# Nanobody mutations against a Snodgrassella integrase arm-type DNA-binding protein

Target sequence: MAVHSGKRLTDSKLRNIAPNSNQLTSSSVAGLVFKPSSCTKGTGAWILHYYDKFSKKRTKLTLRHYPKMGIAAAEEEAKFLRAALK

Starting nanobody (VHH): QVQLVESGGGLVQAGGSLRLSCAASGRISDINAYAWFRQAPGKEREFVAAVIGDYITKYADSVKGRFTISRDNAKNTVFLQMNSLKPEDTAVYYCAASTIVLSRGSAEDVDYWGQGTQVTVSS

Predicted starting complex, target first:
Amino acid sequence: MAVHSGKRLTDSKLRNIAPNSNQLTSSSVAGLVFKPSSCTKGTGAWILHYYDKFSKKRTKLTLRHYPKMGIAAAEEEAKFLRAALK
Amino acid sequence: QVQLVESGGGLVQAGGSLRLSCAASGRISDINAYAWFRQAPGKEREFVAAVIGDYITKYADSVKGRFTISRDNAKNTVFLQMNSLKPEDTAVYYCAASTIVLSRGSAEDVDYWGQGTQVTVSS
């Protein structure tokens, strides 16, 4: 999946994100999204979508949760995982 | 809930091999990583190896090249093949599972622990 050229994620946006808001896509790492919590403002999960070459299906990995894992850390971790998945 | 049951521990001479097994049951569909940790007397529980998703593996430096983590996708079983064992490998070994990827090897990220199995390596 190619990296999108959309707006960069910011802490100000994530800190104030409402529960059950739409997922946000990272512009820096293909397949990385932020999924807001269903019940708690300003929190959510970092999820990496990828094609699993063994099961031959698209699937996902949950990295860690915001704010404990910030934007930069999530993007760094996602890059590592994408390299390992190749 | 997720239940993890270890087996395969025991006493072995230095240079020998053991294979640990961990059977996972319960609500395992959300599990993103399985791992092995170990705890020697007087020490903190330390990361040994993890399998993330179906096939990404990570190892502690002290075991790399000697231990192999693997997963039987069909049977919900995780294995740790331990070769070239050293007295320093003596510890209680714990199976671990998490809803996150455990790429940092941190015990605080583990959601479920097994009861542990003793591995003793004599010199």

The target is an integrase arm-type DNA-binding domain-containing protein from Snodgrassella, possibly a single domain of it. The site combines a strand (Lys60 to Arg64), a helical face (Glu77, Phe80, Leu81, Ala84, Leu85) and the stretch from Asp52 to Ser55. Numbering is sequential along each chain, without an antibody scheme.

At the start, the binder's CDR3 lies against the strand through Ile100 and Val101, while its Glu108 and Asp109 form salt bridges with target Arg64. Asn32 in CDR1 and Ile52 in CDR2 touch target Leu61, and CDR2's Tyr55 and Ile56 gather around target Leu85.

All structures and outcomes here are predicted, and none rests on a binding measurement.

## Trial 1: G53Q + Y55F + V101N + R104S

With G53Q + Y55F + V101N + R104S, computed binding goes down sharply from the starting design. The mutant cannot be placed reliably on the target, so its contacts are unknown. Binder Val101 had rested against target Leu61 and Leu63, where a polar asparagine probably fits poorly, but any of the four mutations could contribute.

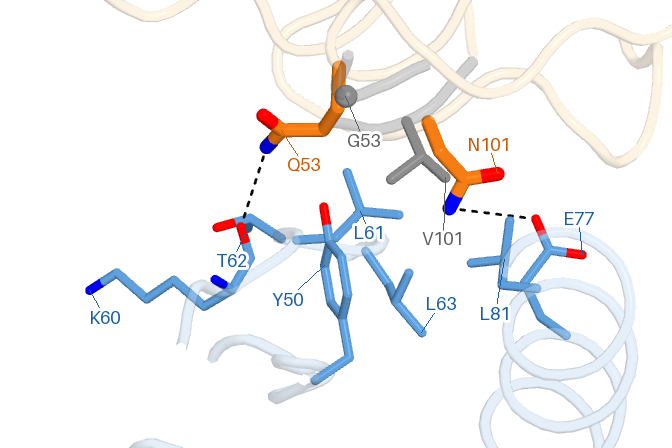
V101N and G53Q near target Leu61, Thr62 and Leu63, with old side chains in gray, new ones in orange and target residues in blue. In every panel, a dashed line is a polar contact in that particular model; the text goes by what most predictions agree on, which may be fewer bonds.

## Trial 2: Y55Q + S103H + R104W + D109Q

The mutant Y55Q + S103H + R104W + D109Q is inferior to the start by the score, and its position on the target is uncertain. It gives up the binder Tyr55 ring, which lay against target Phe54 and Leu85, and the Asp109 charge that paired with target Arg64. Both are plausible costs, though neither is isolated.

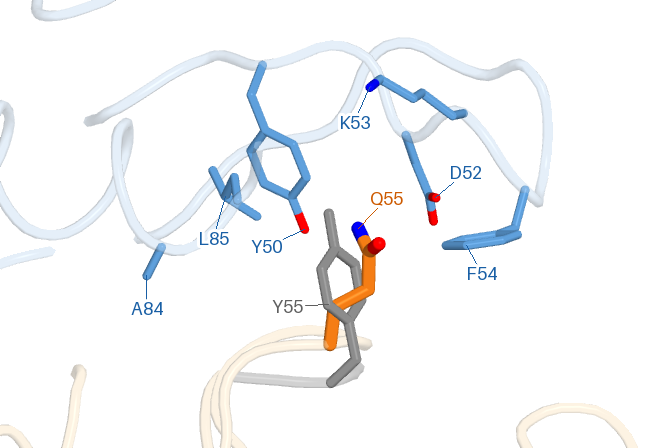
Y55Q beside target Asp52, Phe54 and Leu85.

## Trial 3: D54L + T99H + V101A + D109L

Computed binding falls a long way with D54L + T99H + V101A + D109L, and no dependable model of the complex emerges. Alanine at binder position 101 would offer less surface to target Leu61 and Leu63, and leucine at 109 cannot form a salt bridge with target Arg64. Either might contribute.

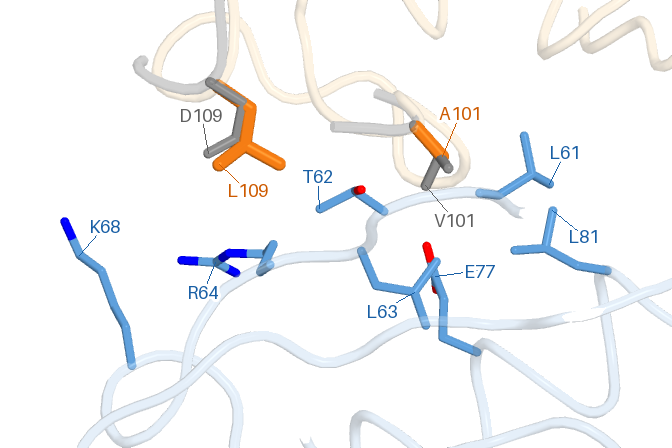
V101A and D109L with target Leu61, Leu63 and Arg64.

## Trial 4: G53H + Y55F + I56P + V101Y

G53H + Y55F + I56P + V101Y is far inferior by the score, so the starting design remains the best design so far. The binding arrangement is again unresolved. Tyrosine may be too large for the space binder Val101 occupied, and proline could distort CDR2 where Ile56 met target Ala84 and Leu85.

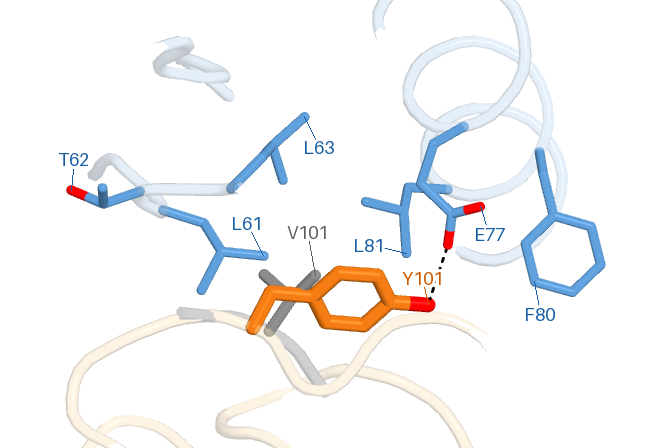
V101Y among target Leu61, Leu63, Phe80 and Leu81.

## Trial 5: S103L

With S103L, computed binding goes up. Binder Ser103 in CDR3 made a hydrogen bond to target Glu77. Leucine gives this up and instead lies against Glu77, Phe80 and Leu81 on the target helix, while binder Arg104 gains a salt bridge to Glu77. Covering this largely hydrophobic patch appears to be worth more than the serine's hydrogen bond. S103L is carried forward.

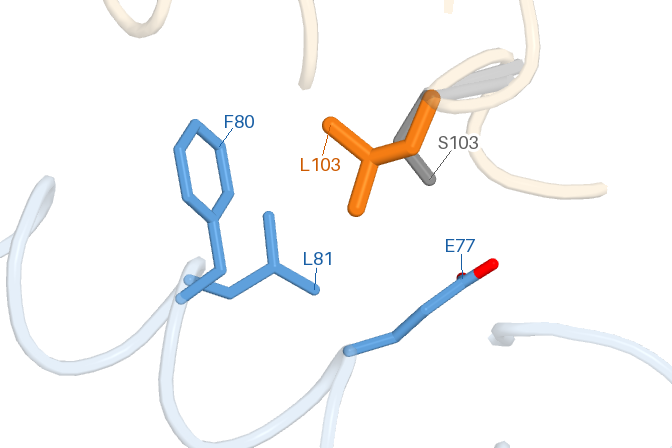
S103L against target Glu77, Phe80 and Leu81.

## Trial 6: T99N

T99N leaves computed binding about level with the best design so far. Threonine and asparagine at this CDR3 position both only graze target Thr62, so there seems to be little to gain or lose. The mutation is not kept.

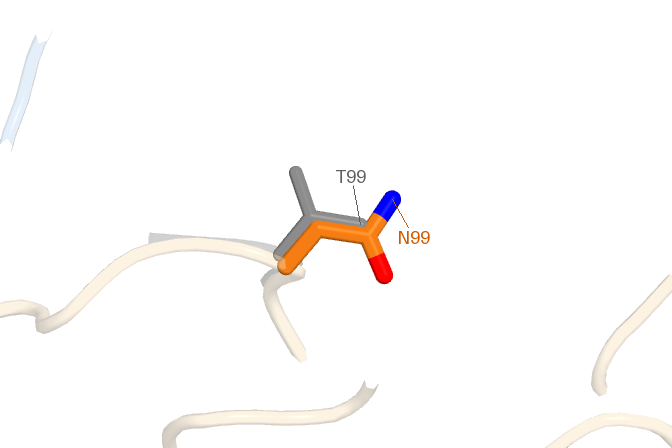
T99N, with no target residue near enough to draw.

## Trial 7: D54R + L103V

The pair D54R + L103V is superior by the score. In CDR2, binder Asp54 sat close to another negative charge, target Asp52, and arginine turns that repulsion into a salt bridge. The smaller Val103 still reaches target Glu77, Phe80 and Leu81, and binder Val101 now touches Leu81 too. The gain could come from the charge reversal, a closer CDR3 fit or both. Both mutations are kept.

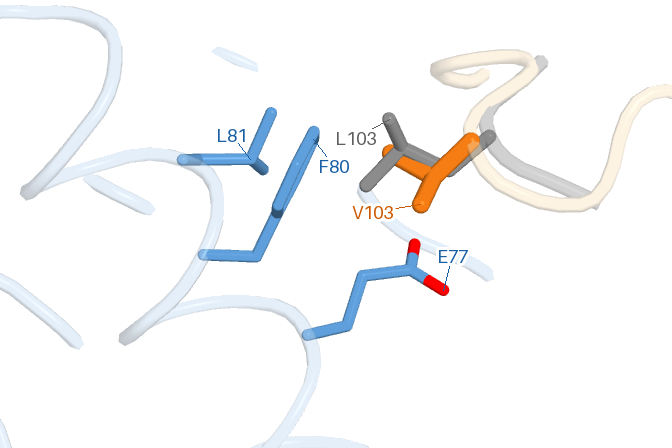
L103V beside target Glu77, Phe80 and Leu81.

## Trial 8: N32Q + I56V + T99K + S106R

Computed binding goes up with N32Q + I56V + T99K + S106R. Binder Gln32 keeps the hydrogen bond to the target Thr62 backbone and shifts its packing from Leu61 to Thr62. Val56 still meets target Ala84 and Leu85, and Lys99 stays peripheral.

Binder Arg106 lies against target Arg64, which serine hardly reached. The charges are alike, but flat guanidinium groups can stack, especially with acidic residues nearby. Binder Asp109 also gains packing against Arg64, and binder Arg104 is no longer close to that charge. No single mutation can be credited, and all four are carried forward.

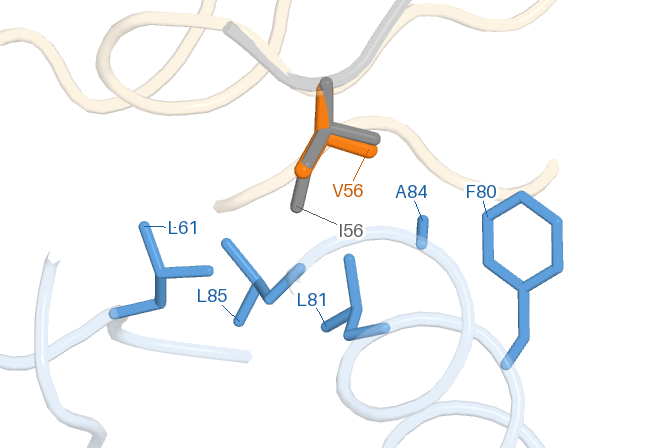
I56V near target Phe80, Leu81, Ala84 and Leu85.

## Trial 9: A107E + D111S

By the score, A107E + D111S roughly ties with the best design so far. Neither CDR3 position makes a lasting contact with the target before or after, which probably explains why the altered charges matter so little. Neither mutation is retained.

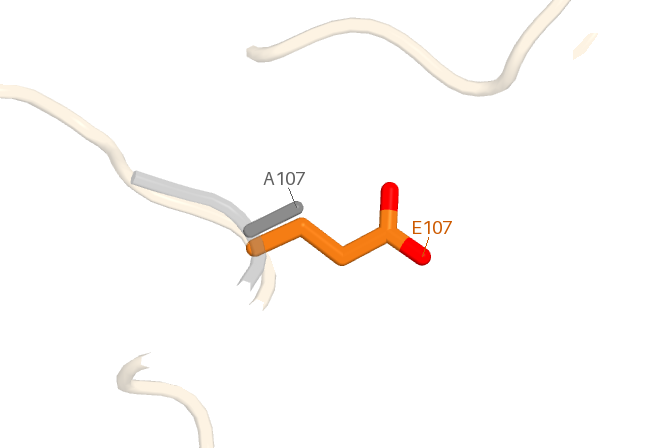
A107E, with no target residue within drawing range.

## Trial 10: V103S + R106S

V103S + R106S sends computed binding down steeply. Both positions return to their starting serines. Binder Ser103 touches and hydrogen bonds to target Glu77 but leaves Phe80 and Leu81, while Ser106 scarcely reaches target Arg64. A new contact between binder Arg104 and target Met69 does not compensate. The result fits the preference for a hydrophobic residue at 103 seen in trial 5, although position 106 may share the cost.

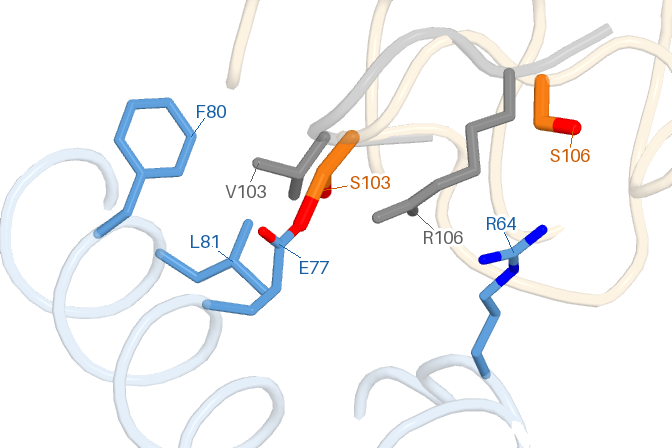
V103S and R106S with target Arg64, Glu77, Phe80 and Leu81.

## Trial 11: R104P

R104P is far inferior by the score. Binder Arg104 by now only brushes target Glu76 and Glu77, and proline has no stable contact. The larger change is next door, where binder Val103 loses target Phe80 and Leu81. Proline restricts the backbone and probably bends CDR3 away from that patch. New contacts elsewhere, including a salt bridge from binder Lys58 to target Glu77, do not make up the loss.

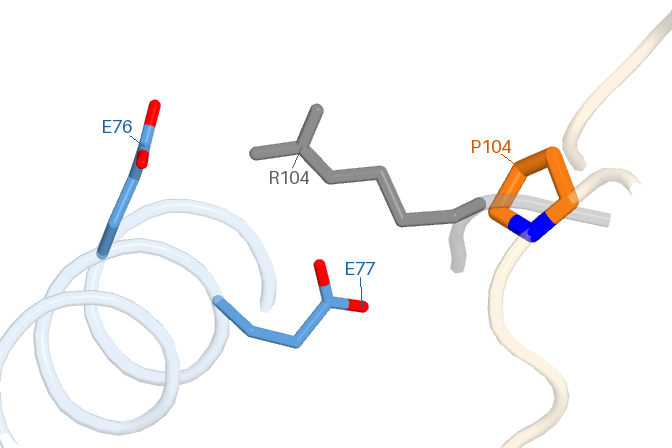
R104P near target Glu76 and Glu77.

## Trial 12: I100K

Computed binding drops heavily with I100K. Binder Ile100 lay along target Thr62, Leu63 and Arg64, whereas the mutant has no reliable placement. Lysine replaces a branched hydrophobic side chain with a flexible, positively charged one near Arg64, so lost packing and repulsion are both likely causes.

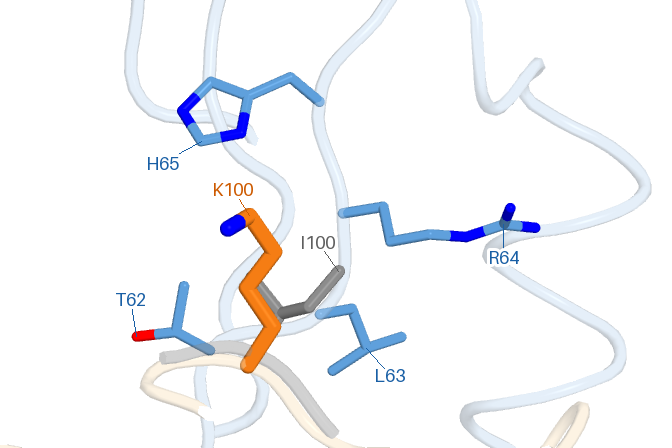
I100K beside target Thr62, Leu63, Arg64 and His65.

## Trial 13: R106W

With R106W, computed binding goes down. Tryptophan still lies against target Arg64 and removes the pairing of like charges, so the contacts do not explain the loss. Relieving an apparent repulsion is not enough here, and binder Arg106 stays.

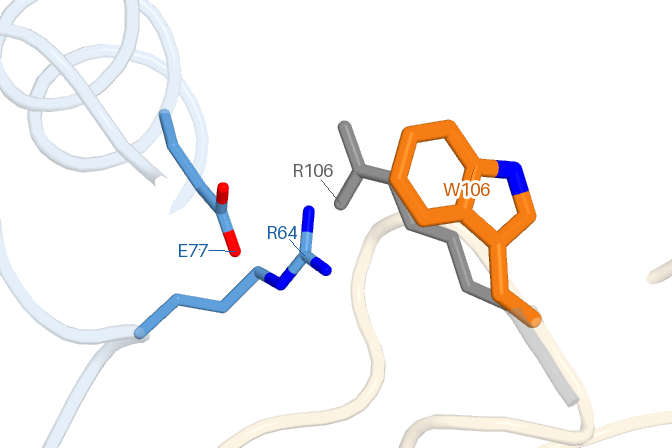
R106W with target Arg64 and Glu77.

## Trial 14: Y55R + R106S

The combination Y55R + R106S is inferior by the score. Binder Arg55 keeps the tyrosine's contacts with target Phe54 and Leu85, including the hydrogen bond to the Leu85 backbone, and trades packing against target Lys53 for a salt bridge with Asp52. Binder Ser106 largely loses touch with target Arg64, and binder Arg104 again comes near that positive charge. The new salt bridge seems unable to offset the other changes, but the two mutations cannot be judged separately.

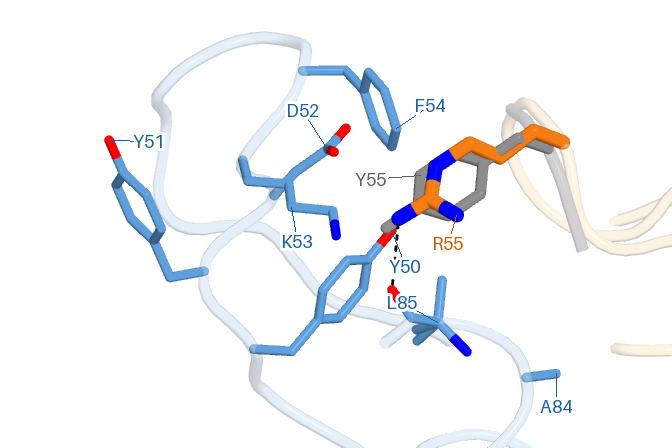
Y55R among target Asp52, Lys53, Phe54 and Leu85.

## Trial 15: R54K + K58W + V101S + R104K

R54K + K58W + V101S + R104K brings a large fall in computed binding. Binder Ser101 keeps the backbone hydrogen bond with target Thr62 but loses the valine's packing against Leu61, Leu63 and Leu81. Binder Trp58 touches target Phe80 as lysine did, and positions 54 and 104 are marginal before and after, Arg54 no longer holding its earlier salt bridge. Binder Gln32 even gains contacts on the strand. V101S is thus the likeliest cause, though it is not tested alone.

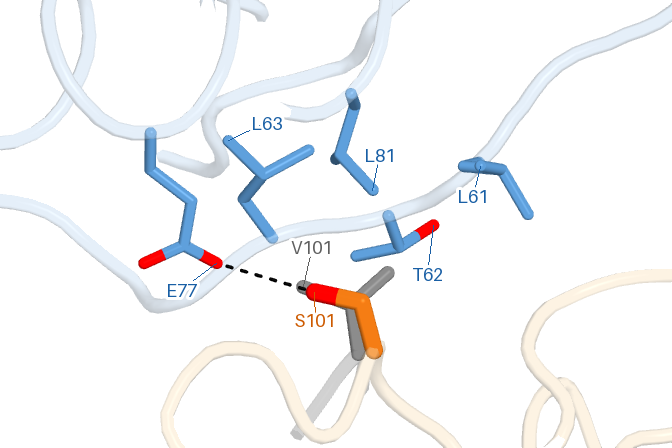
V101S against target Leu61, Thr62, Leu63 and Leu81.

## Trial 16: V56M

By the score, V56M is far inferior to the best design so far. Methionine keeps target Ala84 and Leu85 and also reaches Leu81, but other binder residues lose out. Ile52 leaves target Leu61, Val101 leaves target Leu81, and Tyr55 loses its hydrogen bond to the target Leu85 backbone. The longer side chain probably acts as a wedge in a space that accommodates valine or isoleucine.

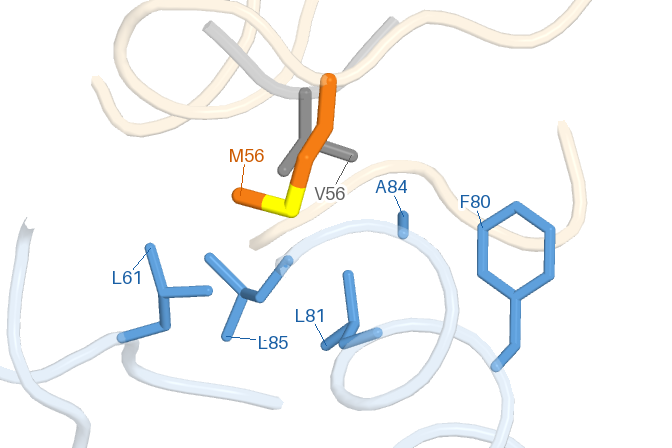
V56M beside target Leu61, Leu81, Ala84 and Leu85.

## Trial 17: E108L

Computed binding goes far down with E108L. Binder Glu108 formed a salt bridge with target Arg64, and leucine finds no lasting partner. Binder Lys58 also loses contact with target Phe80. Because this mutation comes alone, it suggests that the charge pair is an important anchor for CDR3.

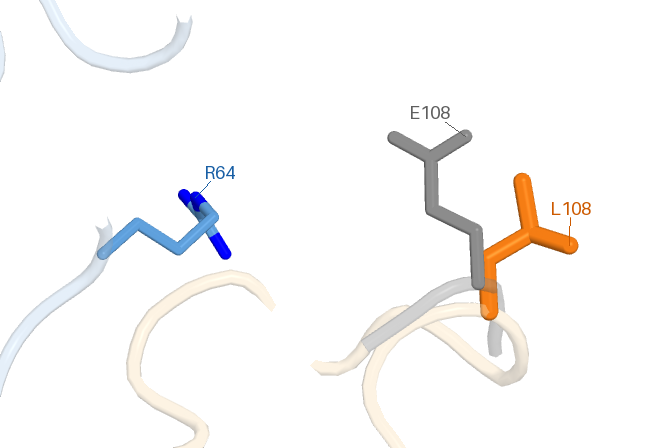
E108L with target Arg64.

## Trial 18: Q32N + R54D + I100V + V103R

The mutant Q32N + R54D + I100V + V103R is greatly inferior by the score. Binder Asn32 lacks the hydrogen bond to target Thr62, Asp54 again faces the like charge of target Asp52, and Val100 retains only target Leu63. Arg103 makes no stable contact, despite the negative Glu77 on the target helix. Target Arg64 also loses its packing with binder Arg106 and its salt bridge with Glu108. The losses are too widespread to assign to one mutation.

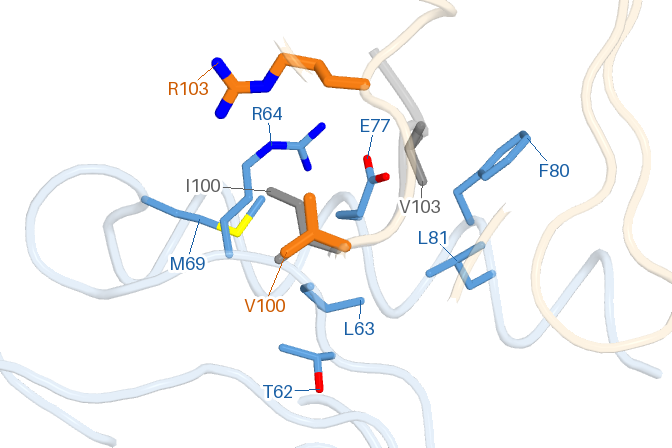
V103R and I100V near target Leu63, Arg64, Glu77, Phe80 and Leu81.

## Trial 19: R104G

With R104G, computed binding is essentially unchanged. Binder Arg104 only skimmed target Glu76 and Glu77, and glycine keeps a faint contact with Glu77. The side chain appears dispensable, which supports reading the proline result in trial 11 as a backbone effect. The mutation is not kept.

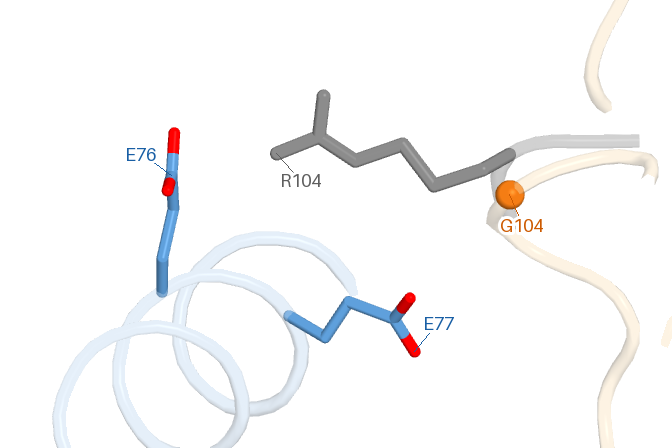
R104G beside target Glu76 and Glu77.

## The final design

The best design overall comes from trial 8 and carries N32Q + D54R + I56V + T99K + S103V + S106R relative to the start. It is far superior to the starting design by the score, and its interface is predicted with confidence.

Final sequence: QVQLVESGGGLVQAGGSLRLSCAASGRISDIQAYAWFRQAPGKEREFVAAVIGRYVTKYADSVKGRFTISRDNAKNTVFLQMNSLKPEDTAVYYCAASKIVLVRGRAEDVDYWGQGTQVTVSS

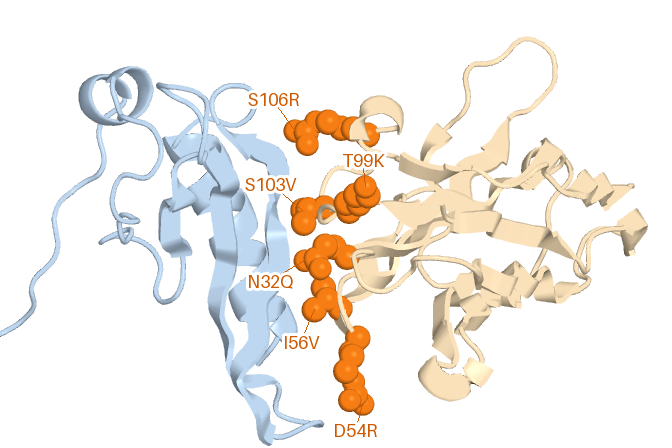
The whole final complex, with the target in pale blue, the binder in pale orange and the side chains that differ from the start as orange spheres.

## What this target wants from a binder

The predictions favor a hydrophobic CDR3 segment spanning the target's strand and helix. Binder Ile100 follows target Thr62 to Arg64, and Val101 pairs with the Thr62 backbone while touching Leu61, Leu63 and Leu81. Binder position 103 does best with valine or leucine over target Phe80 and Leu81.

In CDR2, the favored arrangement has Ile52 against target Leu61 and Leu81, Tyr55 against target Phe54 and Leu85, and a compact branched residue at 56. Polar contacts complete the interface: binder Gln32 bonds to the target Thr62 backbone, and binder Glu108 and Asp109 pair with target Arg64, with Arg106 alongside. The evidence for an acidic residue is strongest at 108. Avoiding a negative charge at binder position 54, near target Asp52, may also help.

The predictions disfavor lysine at binder position 100, methionine at 56, proline at 104, tryptophan at 106 and leucine at 108. Polar residues at 103 also fare poorly, as does every replacement tried for Val101, although those all come with other mutations. Positions 99, 107 and 111 appear more tolerant, and 104 accepts glycine.